Biochemist: The target is a KTSC domain-containing protein from an unclassified Synechococcus. How can a nanobody grip a site that mixes greasy and polar side chains across strands and loops?

Target: MLMSFVTVSTASSCAESVLVDPDTGVAAVAFKEGMSYLYKNVSLQSIQTLLKQSHGSVDGWVNDNLRQPSVSCTLLCKGRSC

Starting nanobody: QVQLVESGGGLVQAGGSLRLSCAASGRTSSILLMGWFRQAPGKERDIVAAIVIFSGDTYYADSVKGRFTISRDNAKNTVYLQMNSLKPEDTAVYYCNALYLIGGRFRFGDSWGQGTQVTVSS

Folding the sequences together gives this model.
Amino acid sequence: MLMSFVTVSTASSCAESVLVDPDTGVAAVAFKEGMSYLYKNVSLQSIQTLLKQSHGSVDGWVNDNLRQPSVSCTLLCKGRSC
Amino acid sequence: QVQLVESGGGLVQAGGSLRLSCAASGRTSSILLMGWFRQAPGKERDIVAAIVIFSGDTYYADSVKGRFTISRDNAKNTVYLQMNSLKPEDTAVYYCNALYLIGGRFRFGDSWGQGTQVTVSS
């Protein structure tokens, strides 16, 4: 697996920082309330869609694509700095 | 302001073992995940293994599953890669790197150290 994180720079009301890896189906989300998570088994197509949008909802993408039963989630950090 | 230092490489015969160390210093509380990567001549750098610092959850590339073990020494801010049953195709420079959370934003380390050479002879 090649780890090739790409920063998602589109504005979001819930997320301070989002990274995605379009090669492996991994996403990392740092939420503004302070929790950070790593998600695996994310749809490769959904990641490509996110990366190609010039104006869209990162919040909607997170809710629609990371809350899937097939997507596993691991806590990275409980605060803005661990 | 985190420094990562790799060590433990060397020359070993096929079937042998080595343990690599990645020692972290400075603002280590910013580290969310530490990973080992390797680069053979003429190839891209690939992930080998990773550990999530908070949970201890691990990841391994398929080519090393069952042979390599990533672990963390809680007291030393050091991550290890135990490499057993080494094969000539494991020959590479091994690097460590990390995913950081700084000011609520992710940063994947974009600077790489010198690495540590692992050479497996048949």

Structural biologist: Every structure and binding outcome here is computed, not measured. Mutations are in the binder, numbered sequentially rather than by an antibody scheme, and each round is compared with the best design so far.

Biochemist: In CDR2, S55 grazes target T74 and L75. Would the binder bind better or worse after S55->M?

Structural biologist: Better, by prediction, so it stays. Methionine rests against target L75, probably supplying nonpolar surface that serine lacks.

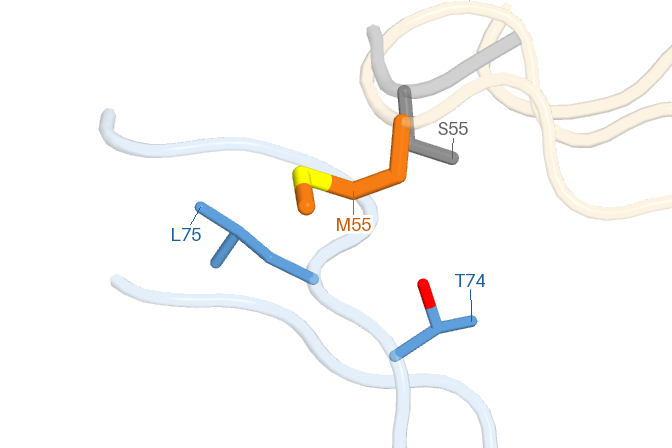
S55->M beside target T74 and L75, with the old side chain gray, the new one orange and target residues blue. Throughout, dashed lines are the polar contacts of just the one model drawn; some don't hold up in repeat predictions, and the text doesn't count them.

Biochemist: V52, also in CDR2, contacts target L76. Is the V52->F variant going to bind worse?

Structural biologist: Yes, worse in the model, so valine stays. The pose shifts, and the ring meets target M3 and L38 instead. It may be too bulky for valine's place.

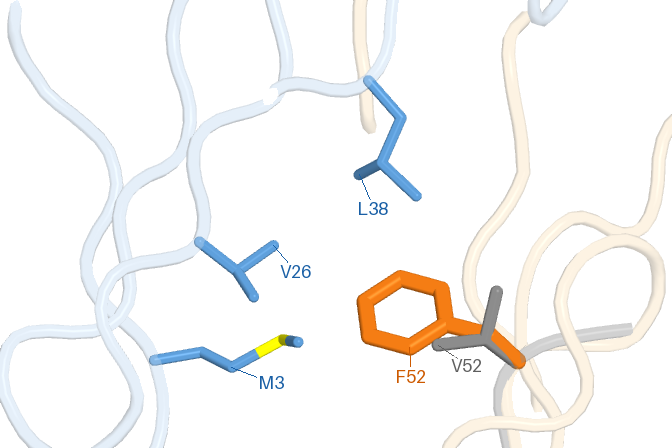
V52->F with target M3, V26 and L38, the old binder laid onto the new pose.

Biochemist: In CDR1, S29 brushes target C82, and L33 brushes target L38. Is S29->R/L33->I an upgrade?

Structural biologist: Yes, a predicted upgrade, and both carry forward. Arginine lies against target C82, while isoleucine reaches target L2, L38 and L76. Closer packing may explain it, but neither mutation can claim the credit alone.

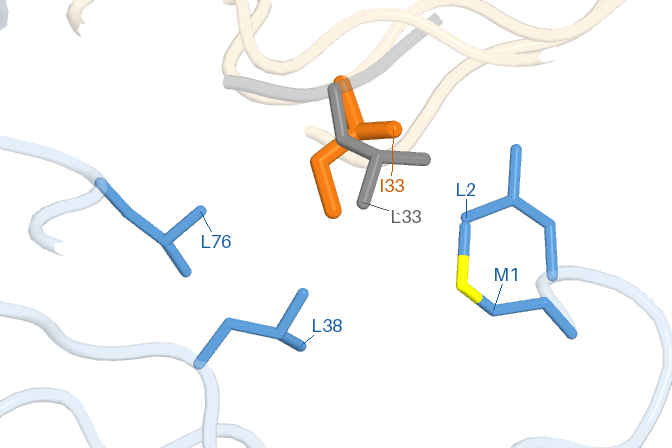
L33->I among target M1, L2, L38 and L76.

Biochemist: CDR2's D57 hydrogen-bonds to target T74. How does D57->P change affinity?

Structural biologist: It is expected to lower it, so aspartate stays. Proline still touches target T74, but the hydrogen bond is gone, which is the likely cost.

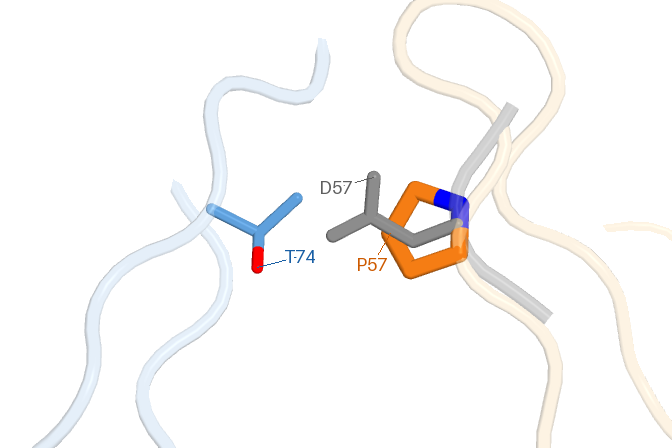
D57->P beside target T74.

Biochemist: F54 in CDR2 leans on target L75 and K78. Is binding better or worse after F54->M?

Structural biologist: Modelled as better, and it joins the best design so far. Methionine lies along target L75, L76 and C77, perhaps following the strand more closely than a rigid ring can. Binder L99 also gains contact with target L19.

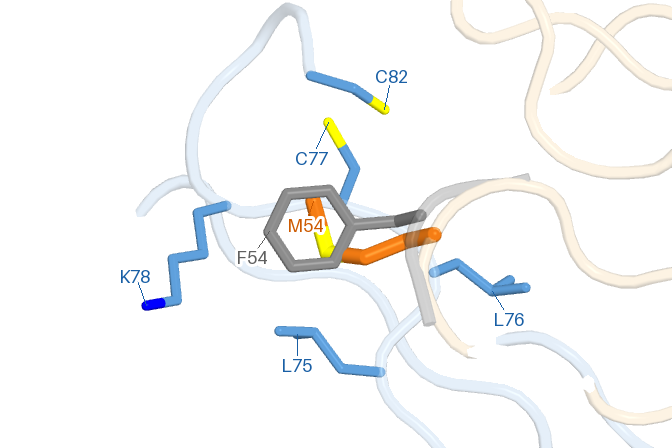
F54->M with target L75, L76, C77 and K78.

Biochemist: D57 bonds to target T74, and L99 in CDR3 touches target L19. Will D57->Y/L99->Y bind worse?

Structural biologist: Yes, far worse by prediction, so both are dropped. Y99 keeps target L19, but Y57 trades the hydrogen bond for contact with target K40. Binder I33 also loses target L2, L38 and L76. Either mutation could be responsible.

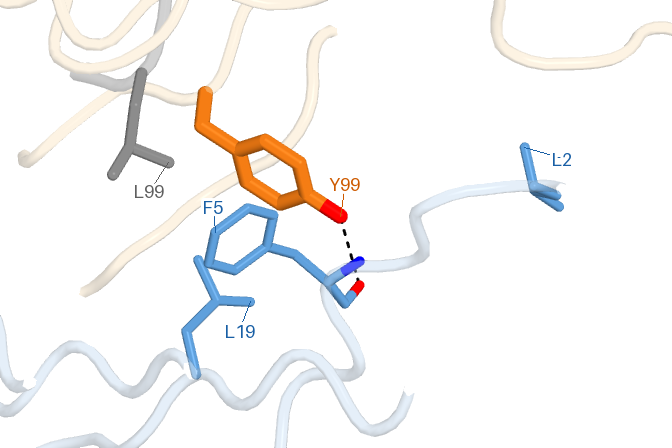
L99->Y near target L2, F5 and L19.

Biochemist: CDR3's L101 sits against target C77 and R80. Is L101->Y an upgrade?

Structural biologist: No, a large predicted downgrade, and leucine stays. Tyrosine leaves those partners to touch target A30 and hydrogen-bond to target E16, while binder R105 loses its bond to that glutamate's backbone. The new bond apparently cannot repay the losses.

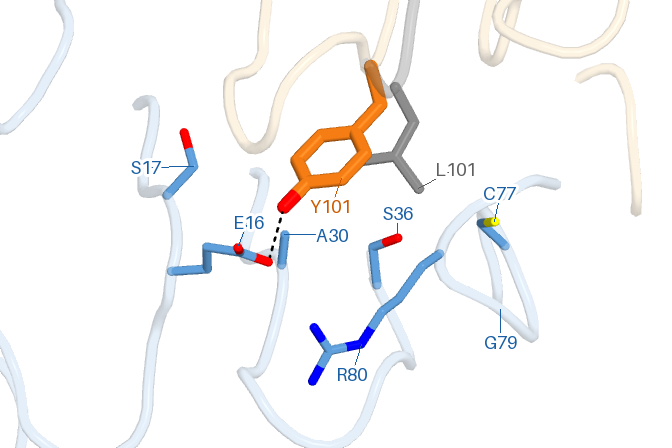
L101->Y with target E16, A30, C77 and R80.

Biochemist: L32 in CDR1 contacts target L76 and C77, while F108 in CDR3 covers target L2 and M3. What does L32->F/F108->I do to affinity?

Structural biologist: It is computed to lower it sharply, so neither is kept. The pose moves, F32 retains only target L76, and I108 meets target F5 and L19. Binder I33 and V52 both lose target L76, suggesting disrupted packing from either or both mutations.

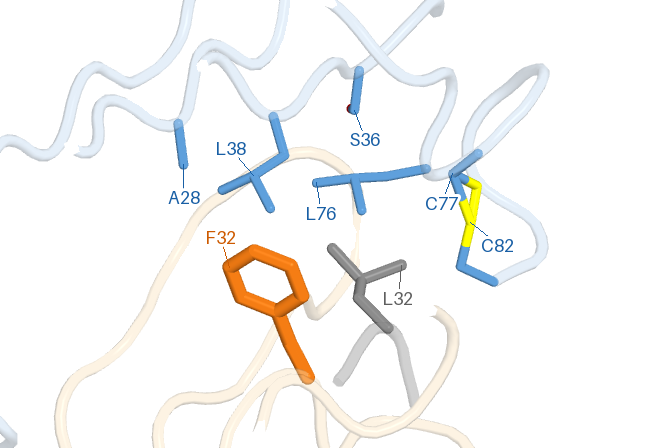
L32->F near target L38, L76 and C77.

Biochemist: CDR3's G104 skims target E16, S17, A30 and R80. Better or worse after G104->L?

Structural biologist: Neither, the prediction is similar, and glycine stays. Leucine contacts target E16, K32, G34 and R80. Binder R105 swaps its earlier contacts for a salt bridge to target E16, and binder L101 loses target R80. Gains and losses seem to cancel.

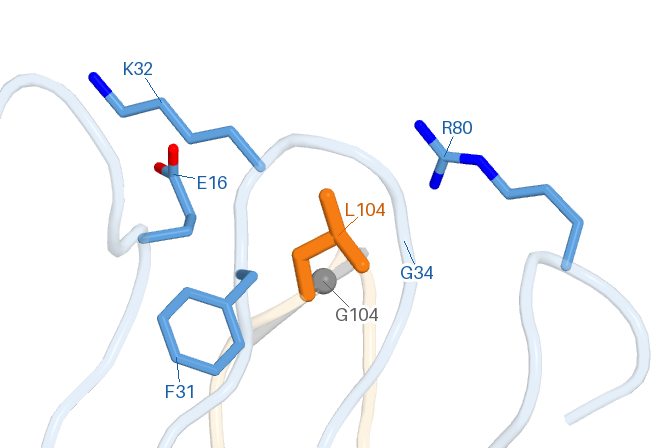
G104->L with target E16, K32, G34 and R80.

Biochemist: Back to L32, against target L76 and C77. Does L32->N bind worse?

Structural biologist: Yes, far worse in the model, so it is discarded. Asparagine keeps target L76 but loses C77, and binder F37 and F108 lose target L2. A polar amide probably suits this greasy spot poorly.

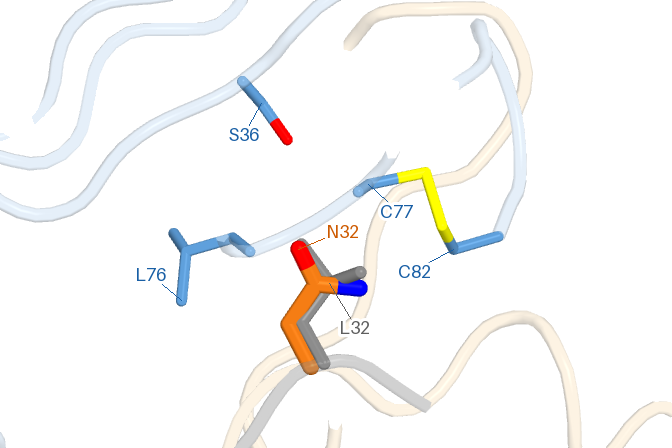
L32->N beside target L76 and C77.

Biochemist: R105 in CDR3 hydrogen-bonds to the backbone of target E16 and touches target S17. Is R105->Y an upgrade?

Structural biologist: No, more of a predicted sidegrade, so arginine stays. Tyrosine also hydrogen-bonds to target E16 and touches target S17, suggesting that the positive charge is dispensable.

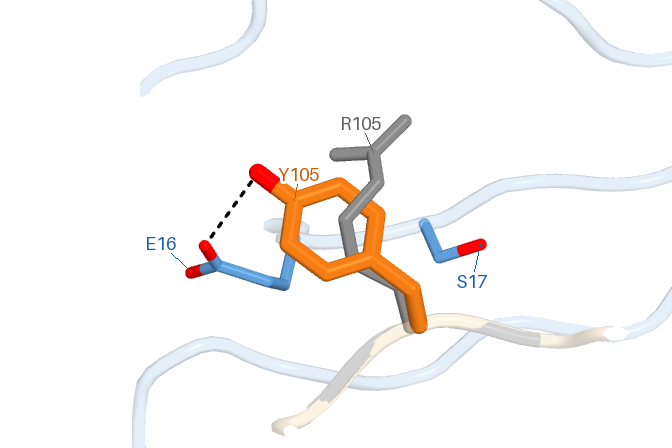
R105->Y beside target E16 and S17.

Biochemist: I33 contacts target M1, L2, L38 and L76, and M54 lines target L75 through C77. How does I33->N/M54->K change affinity?

Structural biologist: A steep drop is expected, and neither is kept. Asparagine makes no stable contact, and lysine only grazes target C82. Polar groups presumably fit these hydrophobic surfaces badly, though their effects cannot be separated.

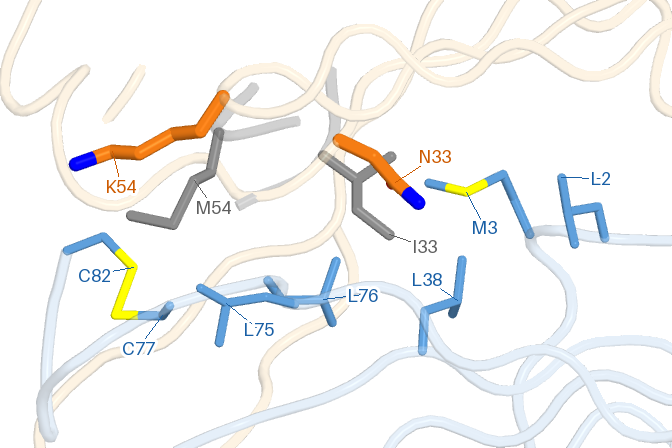
I33->N/M54->K with target L2, L38, L75, L76 and C77.

Biochemist: Again I33 has those four partners, and G104 lightly touches the region around target E16. Better or worse after I33->R/G104->A?

Structural biologist: Far worse, by prediction, so both go. The model finds no reliable binding arrangement, leaving no contacts to interpret. I suspect the charge among target leucines, since position 104 tolerates leucine, but that is unproven.

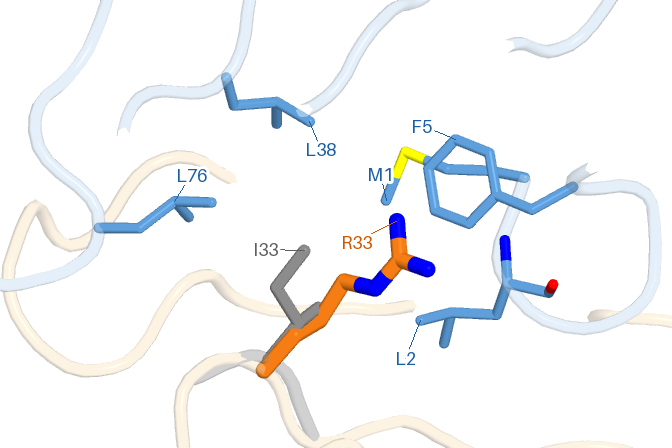
I33->R with target M1, L2, L38 and L76, the variant laid onto the earlier design's pose.

Biochemist: R29 shares a backbone hydrogen bond with target C82, and G104 still only skims the surface. Is R29->G/G104->Y going to bind worse?

Structural biologist: No, about equally in the model, and the best design so far stands. Glycine hardly reaches target C82. Tyrosine contacts target E16, A30, F31, G34 and R80, and hydrogen-bonds to the backbone of target F31 and M35. Binder L101 again loses target R80, so the changes may offset each other.

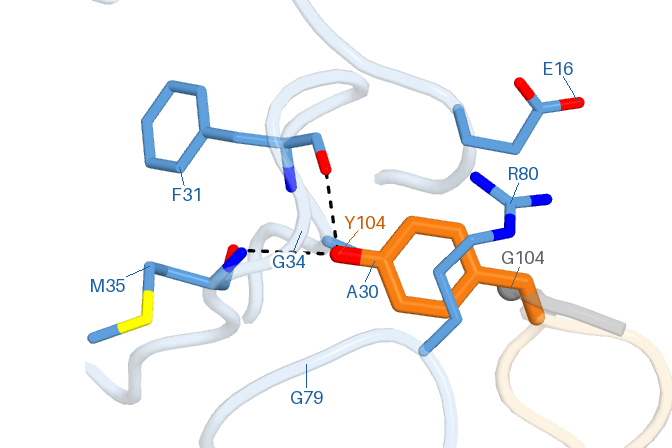
G104->Y with target E16, A30, F31, G34, M35 and R80.

Biochemist: CDR3's F106 nestles among target S17, L19, A28, V29, A30, S36 and L76, its backbone hydrogen-bonded to that S17. Is F106->A an upgrade?

Structural biologist: No, a large computed downgrade, so phenylalanine stays. No convincing complex emerges. The ring probably anchors the loop, filling space that a methyl group cannot.

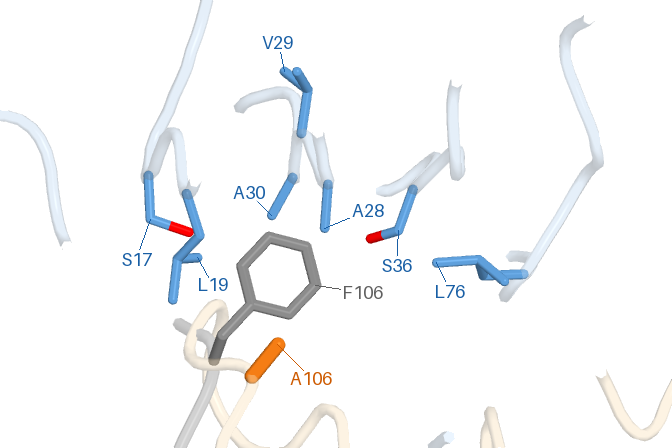
F106->A with target S17, L19, A28, V29, A30, S36 and L76.

Biochemist: In CDR1, I31 brushes target C82, and L32 contacts target L76 and C77. How does I31->A/L32->I affect affinity?

Structural biologist: It is predicted to lower it, so neither is kept. Alanine has no lasting contact, and isoleucine holds only target L76. Every replacement at 32 loses target C77, hinting that leucine's shape matters, although I31->A may contribute here.

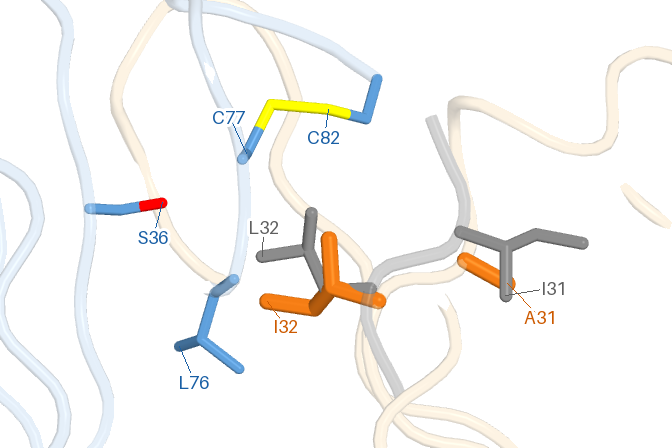
I31->A/L32->I near target L76, C77 and C82.

Biochemist: Which design comes out best overall?

Structural biologist: The one carrying S29->R/L33->I/F54->M/S55->M. It is predicted to bind far better than the start, with a confidently modelled interface.

Final nanobody: QVQLVESGGGLVQAGGSLRLSCAASGRTRSILIMGWFRQAPGKERDIVAAIVIMMGDTYYADSVKGRFTISRDNAKNTVYLQMNSLKPEDTAVYYCNALYLIGGRFRFGDSWGQGTQVTVSS

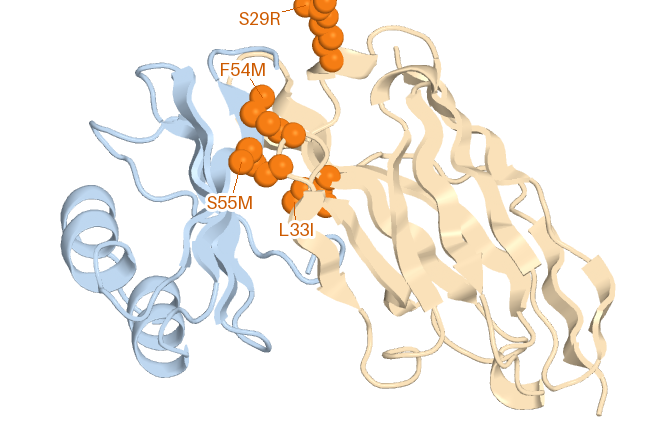
The final complex, with the target pale blue, the binder pale orange and side chains that differ from the start as orange spheres.

Biochemist: So what does this target want from a binder?

Structural biologist: The predictions favor closely fitted nonpolar side chains. Binder F106 supplies an aromatic anchor near target L19 and A30. Leucines at binder 32 and 101 meet target C77, a compact V52 meets target L76, and flexible M54 and M55 cover target L75. Binder I33, F108 and framework F37 and I47 gather around the target's N-terminus. On the polar side, the models favor keeping binder D57's hydrogen bond to target T74, while binder 105 accepts arginine or tyrosine and extra bulk at 104 brings no clear gain. They argue against shrinking binder 106, placing rings at 52 or 101, and putting polar side chains at 32 or, less certainly, 33 and 54.